A surface that mixes carboxylates with nonpolar side chains sets a binder two tasks at once: to cover the greasy atoms, and to leave each charge with either water or a polar partner. The site considered here, on a DUF2132 domain-containing protein, is such a surface, formed by glutamate-rich helices and neighboring loops. The binder is a nanobody.

The target sequence is: MPEFRSKDPLHGVTLERILVELVEFYGWEELARRVNVRVFQHDPTVPSGLKFLRKTPWAREKVEQLYRHMLREHPR

The starting nanobody is: QVQLVESGGGLVQAGDSLRLSCAASGLTFSRYAMGWFRQAPGREREFVASIVTSGFTRYGTDSVKGRFAISRDNAKNTMYLQMNSLKPEDTAVYYCAAREAFSTSSEYQYWGQGTQVTVSS

This is the structural model for those sequences.
Amino acid sequence: MPEFRSKDPLHGVTLERILVELVEFYGWEELARRVNVRVFQHDPTVPSGLKFLRKTPWAREKVEQLYRHMLREHPR
Amino acid sequence: QVQLVESGGGLVQAGDSLRLSCAASGLTFSRYAMGWFRQAPGREREFVASIVTSGFTRYGTDSVKGRFAISRDNAKNTMYLQMNSLKPEDTAVYYCAAREAFSTSSEYQYWGQGTQVTVSS
């Protein structure tokens, strides 16, 4: 039987990679509008964003959902 | 010294295809997000398509999406724009542009001289 986890597009993808790819694709301004967290609005950096996301499960979930959206709507 | 050189433009009929190329030199190509822009006379420069280093693509309008396909070949330091089903409204100078991936700025730093695409009815 196929494992459901093997079809998860985020399997094996680190949070850092997710954030870096979202920032490259959307830019900070658009990313901030879509996720709407303060850390992305005021002098954002990948380290500061990553620190916030690691301690903030609801924000991390929004970022992961946006990444899934990007994969579906803007495939490689 | 960074150089972006477009090629492949020309005069074609409506419905034809063209493939544009952008040859890059003087940069580490795999570290750059690449984009195509176009400008018709009397109009503002318009975003056409982009491709980031991870391979994700973005298109400026629904009309372009489905007719145009952006791609890159990092081994050849070259980006491409395949343009199918060309229409007179696609007539413009097409510019290649490059920006450092993962920069805090989304502005493109390097620009080519452009290649003319003219689509007659």
């Amino acid at each position: 039987m196929p494992e459901f986890r093997s079809k998860d597009p985020l399997h094996g993808v680190t949070l850092e990679r997710i954030l870096v790819e979202l920032v490259e694709f959307y830019g900070w301004e658009e990313l901030a509008r879509r996720v709407n967290v303060r850390v992305f609005q005021h002098d954002p950096t990948v380290p500061s964003g990553l620190k916030f996301l690691r301690k903030t499960p609801w924000a991390r979930e929004k970022v992961e959902q946006l990444y899934r959206h990007m994969l579906r709507e803007h495939p490689r | 010294q960074v150089q972006l050189v477009e090629s492949g433009g020309g005069l074609v009929q409506a419905g034809d295809s063209l493939r544009l190329s952008c040859a890059a030199s003087g940069l580490t190509f795999s570290r750059y997000a690449m984009g195509w822009f176009r400008q018709a006379p009397g109009r503002e420069r318009e975003f056409v398509a982009s491709i980031v280093t991870s391979g994700f693509t973005r298109y400026g309008t629904d009309s372009v999406k489905g007719r145009f396909a952006i791609s890159r070949d990092n081994a050849k330091n070259t980006m491409y724009l395949q343009m199918n089903s060309l229409k007179p409204e696609d007539t413009a100078v097409y510019y290649c542009a490059a920006r450092e991936a993962f920069s805090t700025s989304s502005e493109y730093q390097y620009w080519g001289q452009g290649t003319q695409v003219t689509v007659s009815s």

All structures and binding outcomes here are predictions drawn from a modelled interface, not measurements. Residues are numbered sequentially along each chain, not by an antibody scheme.

At the start, the binder's CDR2 lies against target E21, E24 and F25, reaching E30 on the next helix and M70, L71 and R76 near the end of the chain. CDR3 meets target V20 and E24. Each trial makes script-chosen edits to the template, meaning the best nanobody so far.

Trial 1 combines F56H and T104L. F56, in CDR2, nestles among target E21, F25, M70, L71 and R76, while T104, in CDR3, has no lasting contact. Predicted binding is weaker, and the variant has no reliable placement. A smaller, more polar ring may cover this patch less well, though the leucine could also be responsible.

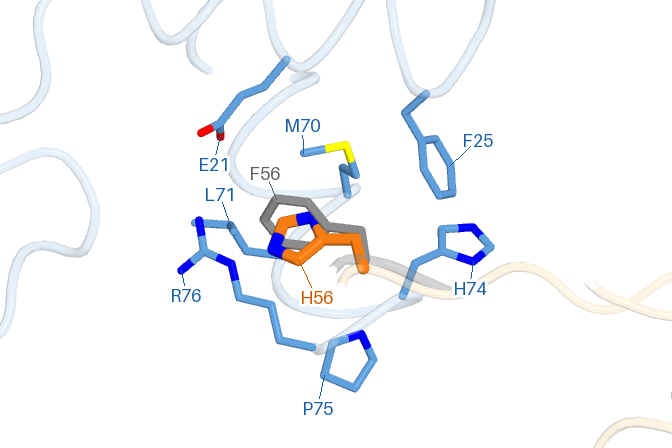
F56H is overlaid on the template's pose near target F25, M70 and L71, with the old side chain gray, the new one orange and target residues blue. These views use one predicted model apiece and draw its polar contacts as dashes; the discussion ignores those that don't recur across predictions.

Trial 2 makes T57S and F102R. T57 only grazes target F25, H74 and P75, whereas F102 rests against target V20 and E24. The variant is a poorer predicted binder, with an uncertain pose. Arginine might seem a good neighbor for glutamate, but losing the ring over the valine plausibly costs more; the serine's share is unknown.

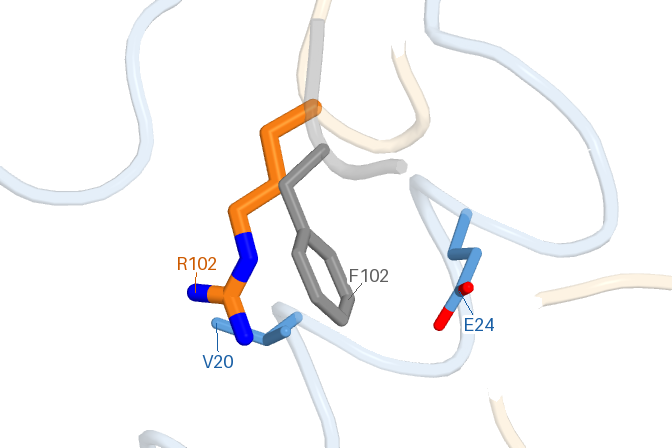
F102R is shown with target V20 and E24.

In trial 3 the edits are V52R and R58L. V52 leans on target E24. R58 lies against target F25 and forms a salt bridge with E30, close to the like charge of R34. Predicted affinity falls sharply, and no dependable complex emerges. Crowding at position 52 and loss of the salt bridge are both reasonable suspects.

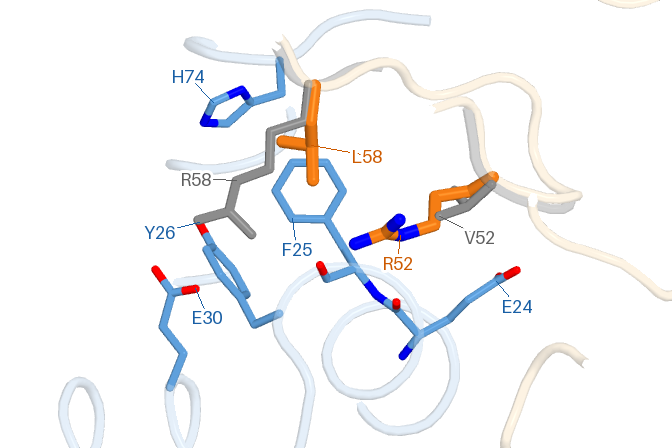
V52R and R58L are overlaid on the template's pose beside target E24, F25 and E30.

Trial 4 tests S106N, at a CDR3 serine with no consistent partner. Predicted binding is essentially unchanged, and the edit is not kept. The asparagine brushes target Y26 and G27, apparently too lightly to matter.

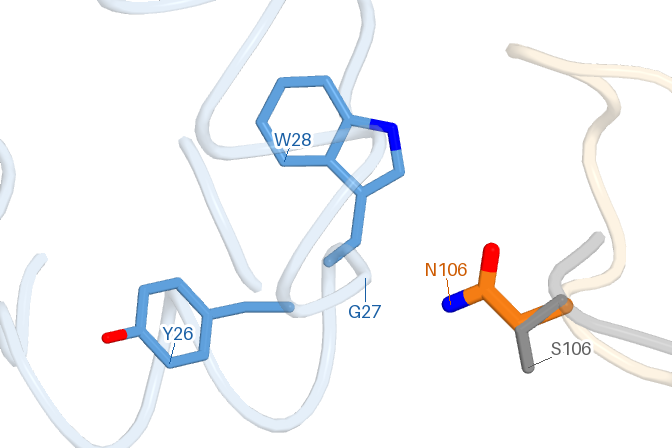
S106N is shown near target Y26, G27 and W28.

Trial 5 is F56W, enlarging the ring that sits among target E21, F25, M70, L71 and R76. The modelled interaction gets weaker, and the pose is unresolved. With the rest of the loop unaltered, an indole may be hard to accommodate.

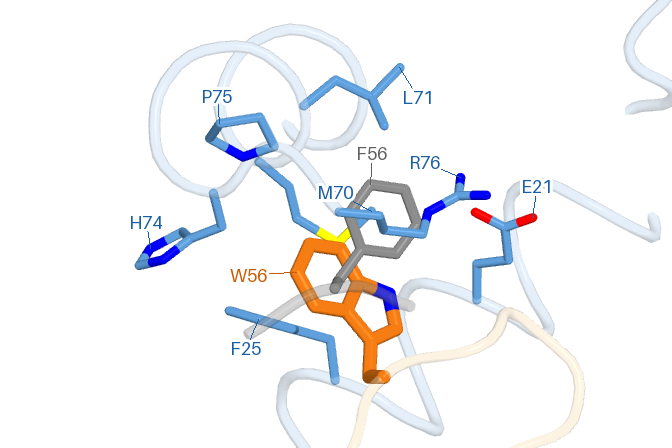
F56W is shown among target E21, F25, M70, L71 and R76.

Trial 6 joins F56W to T53R and S54G. T53 hydrogen-bonds to target E24 through both backbone and side chain; S54 touches target E21 and makes a backbone hydrogen bond to R76. Predicted affinity holds level, so the template stays. R53 keeps the backbone bond to target E24, G54 adds its own, and W56 contacts target F25, M70, L71, P75 and R76. The neighboring edits seem to offset the tryptophan's cost, perhaps because glycine lets the loop adjust.

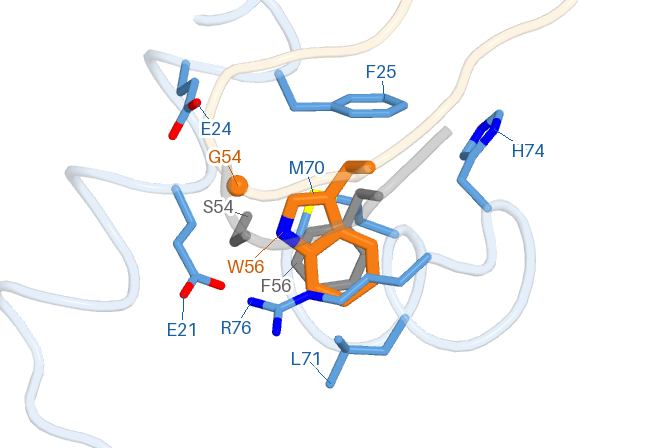
F56W and S54G are shown with target E24, F25, M70 and L71.

Trial 7 brings together T53I, F56S and R58L. The old residues supply, respectively, hydrogen bonds to target E24, a ring against F25, M70 and L71, and the salt bridge to E30. Predicted binding is weaker, with no trustworthy pose. Each edit removes a contacting group, so any of them could contribute.

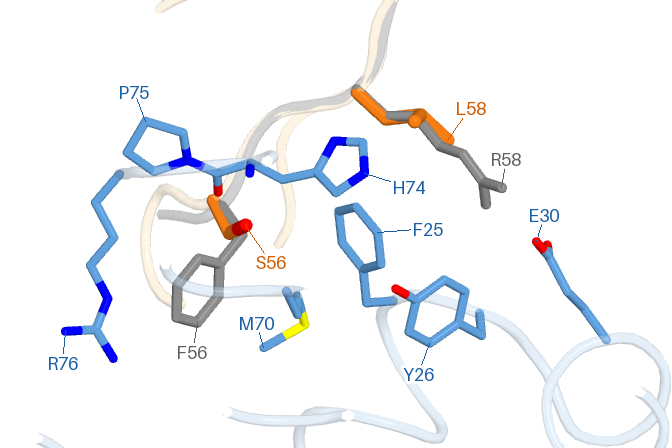
F56S and R58L are overlaid on the template's pose near target F25, E30 and M70.

Trial 8 makes G55W, at a CDR2 glycine that just reaches target R76. The result is a poorer predicted binder whose position on the target is unclear. The loop may lack room for an indole here, or may need a backbone shape that glycine adopts easily.

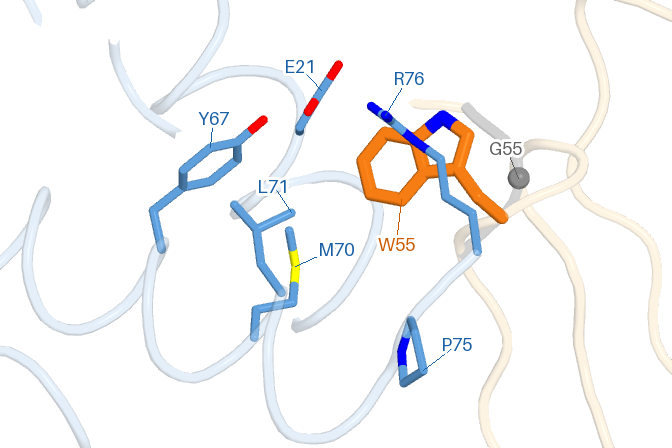
G55W is overlaid on the template's pose near target Y67, L71 and R76.

Trial 9 is T104P, at the CDR3 threonine that lacks a stable contact. Predicted affinity rises, and this variant becomes the template. The proline has no steady partner either, although binder V52 now also meets target F25. The contacts explain little; proline restricts the backbone and may hold CDR3 in a useful shape.

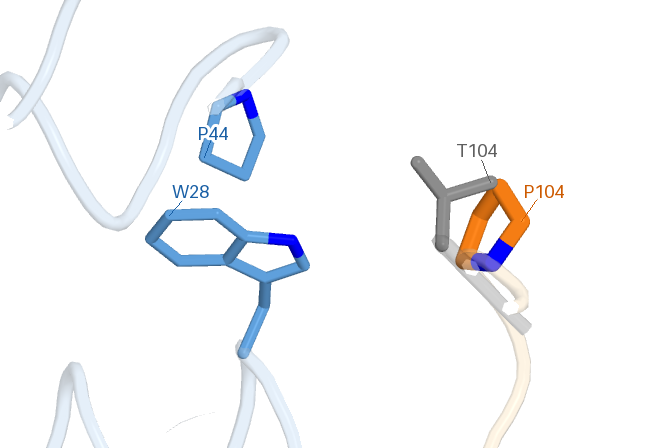
T104P is shown with target W28 and P44.

Trial 10 makes V52L, lengthening the side chain that lies on target E24 and F25. The modelled interaction gets weaker. Leucine keeps the same partners and its CDR2 neighbors gain some contacts, but binder R58 loses its salt bridge to target E30, and binder K65 its hydrogen bond to the backbone of target E73. The extra bulk probably shifts the loop at the expense of these polar links.

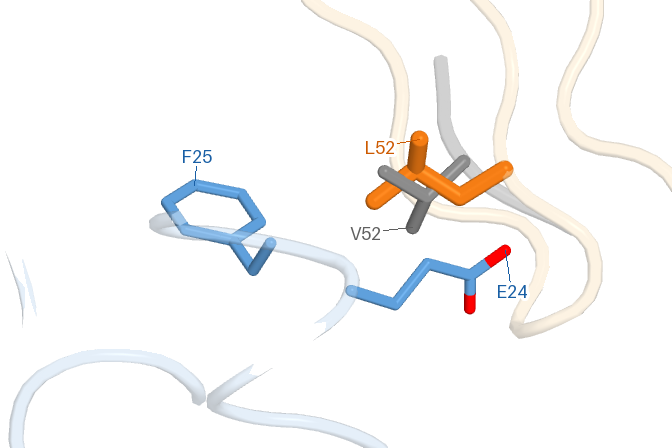
V52L is shown against target E24 and F25.

Trial 11 combines T53K, G55V and F102W. T53 hydrogen-bonds to target E24, G55 skims target P75 and R76, and F102 covers target V20 and E24. Predicted binding is much weaker, and no settled pose results. All three residues grow, which suggests crowding without showing where.

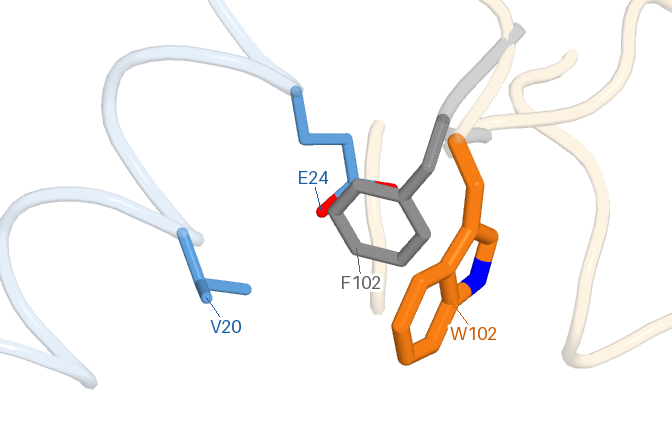
F102W is overlaid on the template's pose beside target V20 and E24.

In trial 12, A33V, S54Y and R99Q all alter neighbors of target E24. A33, in CDR1, lightly touches it, and R99, in CDR3, hydrogen-bonds to its backbone. In this template S54 bonds to it too, as well as to target R76. Predicted affinity drops steeply, leaving the complex ill defined. Disturbing the polar network around this glutamate is a plausible cause.

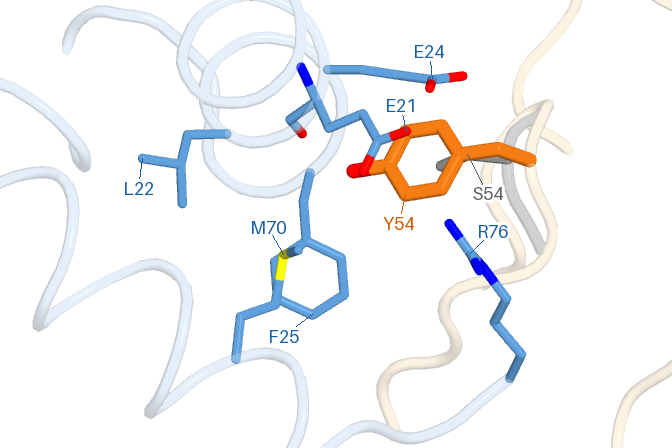
S54Y is overlaid on the template's pose near target E21, E24 and R76.

Trial 13 pairs S54R with T57P. S54 bonds to target E24 and R76, while T57 now hydrogen-bonds through its backbone to target H74 and also bonds to the backbone of P75. The variant is a far poorer predicted binder and cannot be placed reliably. Proline has neither an amide hydrogen nor a hydroxyl, so it may break those links, but this trial cannot separate the edits.

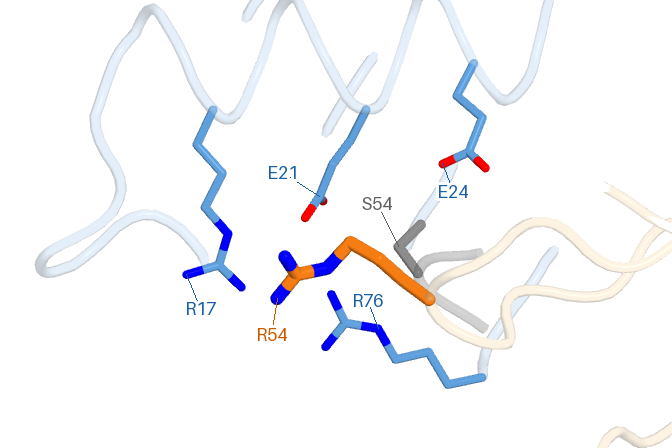
S54R is overlaid on the template's pose among target R17, E21, E24 and R76.

Trial 14 pairs S54R with S106N, replacing one serine bonded to target E24 and R76 and another with no regular contact. Predicted binding stays about the same, and neither edit is kept. R54 forms a salt bridge with target E21 but approaches the positive charges of R17 and R76, so attraction and repulsion may cancel. N106 settles against target G27 without evident benefit.

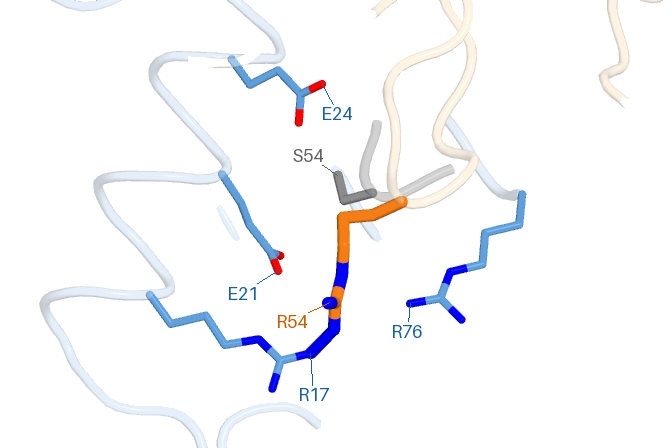
S54R is shown with target R17, E21, E24 and R76.

Trial 15 makes T53G and F102H, at the threonine bonded to target E24 and the ring lying over V20 and E24. The modelled interaction gets much weaker, with no convincing pose. A lost hydroxyl, a looser backbone and a less hydrophobic ring could each play a part.

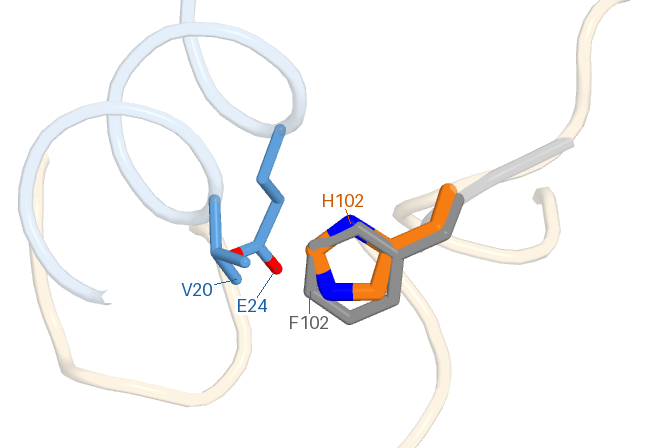
F102H is overlaid on the template's pose beside target V20 and E24.

Trial 16 isolates S54R, at the serine bonded to target E24 and R76. Predicted affinity hardly moves, and the template is retained. The arginine again pairs with target E21 while lying near R17 and R76, and binder K65 loses its bond to target E73. Since S54R alone is tolerated, the loss in trial 13 points to T57P or to the combination.

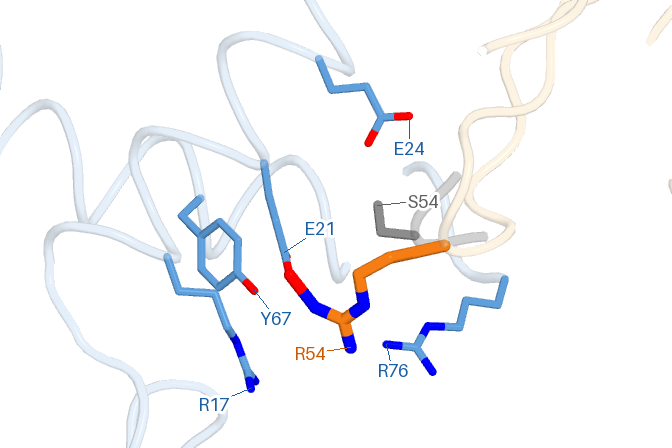
S54R is shown with target R17, E21, E24, Y67 and R76.

Trial 17 combines F56R and T57P. F56 lies against target F25, M70, L71 and R76, and T57 bonds to target H74 and P75. Predicted binding is stronger, and both edits enter the template. R56 still contacts target F25, M70 and R76, despite the last one's like charge, and adds a salt bridge to E21 along with packing and a hydrogen bond at H74. P57 makes only glancing contacts, and binder S54 loses its bond to target R76.

Arginine's hydrocarbon stem can plausibly do part of the ring's work while its charged tip finds polar partners. Neither edit is tested alone, however, and the contrast with trial 13 suggests that the effect of proline depends on its neighbors or is outweighed here.

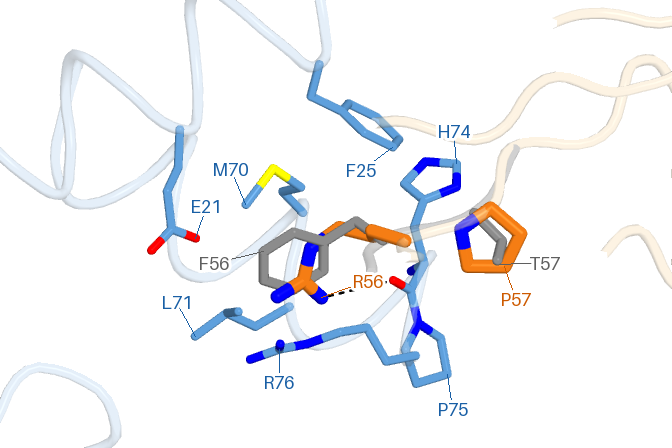
F56R and T57P are shown with target E21, F25, M70, H74 and R76.

Trial 18 makes V52T, S54R and S106N. V52 rests on target E24 and F25, S54 now only skims target E24 and R76, and S106 grazes target Y26, G27 and E29. The variant is a better predicted binder, and all three edits are carried forward. T52, similar in size to valine, keeps the same partners, and R54 forms a salt bridge with target E24. N106 hydrogen-bonds to the backbone of target Y26, W28 and E29 and lies against G27 and E29. Binder F102 extends to target V23 and V46, while T53 and A101 give up some contact with target E24.

S54R and S106N were neutral on earlier templates, where they lacked these polar partners. The revised CDR2 may position them better, although V52T could also contribute.

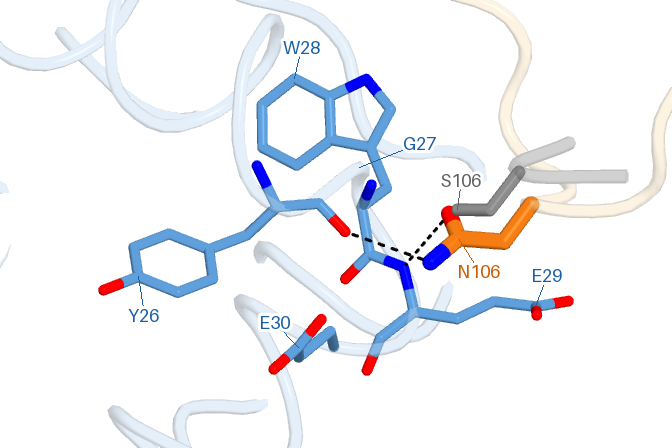
S106N is shown with target Y26, G27, W28, E29 and E30.

This variant is the best overall, with far stronger predicted binding than the start and a confidently modelled interface. It carries V52T, S54R, F56R, T57P, T104P and S106N, and its sequence is: QVQLVESGGGLVQAGDSLRLSCAASGLTFSRYAMGWFRQAPGREREFVASITTRGRPRYGTDSVKGRFAISRDNAKNTMYLQMNSLKPEDTAVYYCAAREAFSPSNEYQYWGQGTQVTVSS

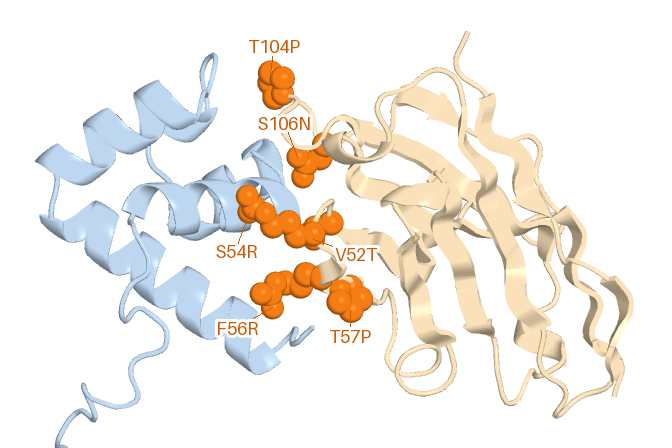
The whole final complex is shown with the target pale blue, the binder pale orange and the side chains that differ from the start as orange spheres.

The predictions favor a binder that pairs the target's glutamates while covering the nonpolar surface between them. In CDR2, arginines at 54, 56 and 58 meet target E24, E21 and E30 respectively, with the latter two arginines also lying on F25. Position 52 suits a compact, branched residue such as valine or threonine, and position 53 one that maintains a hydrogen bond to target E24. In CDR3, the favored residues are phenylalanine at 102, over target V20, V23 and V46; proline at 104, which finally rests on target P44; and asparagine at 106, whose amide engages the target backbone from Y26 to E29.

The predictions disfavor extra bulk at binder positions 52 and 55, and tryptophan at 56 on its own. Every variant that replaces F102 or R58 is also a poorer predicted binder, though each carries other edits. Adding positive charge is not enough by itself: the models favor it where the surrounding loop delivers it to a carboxylate and the nonpolar contacts are preserved.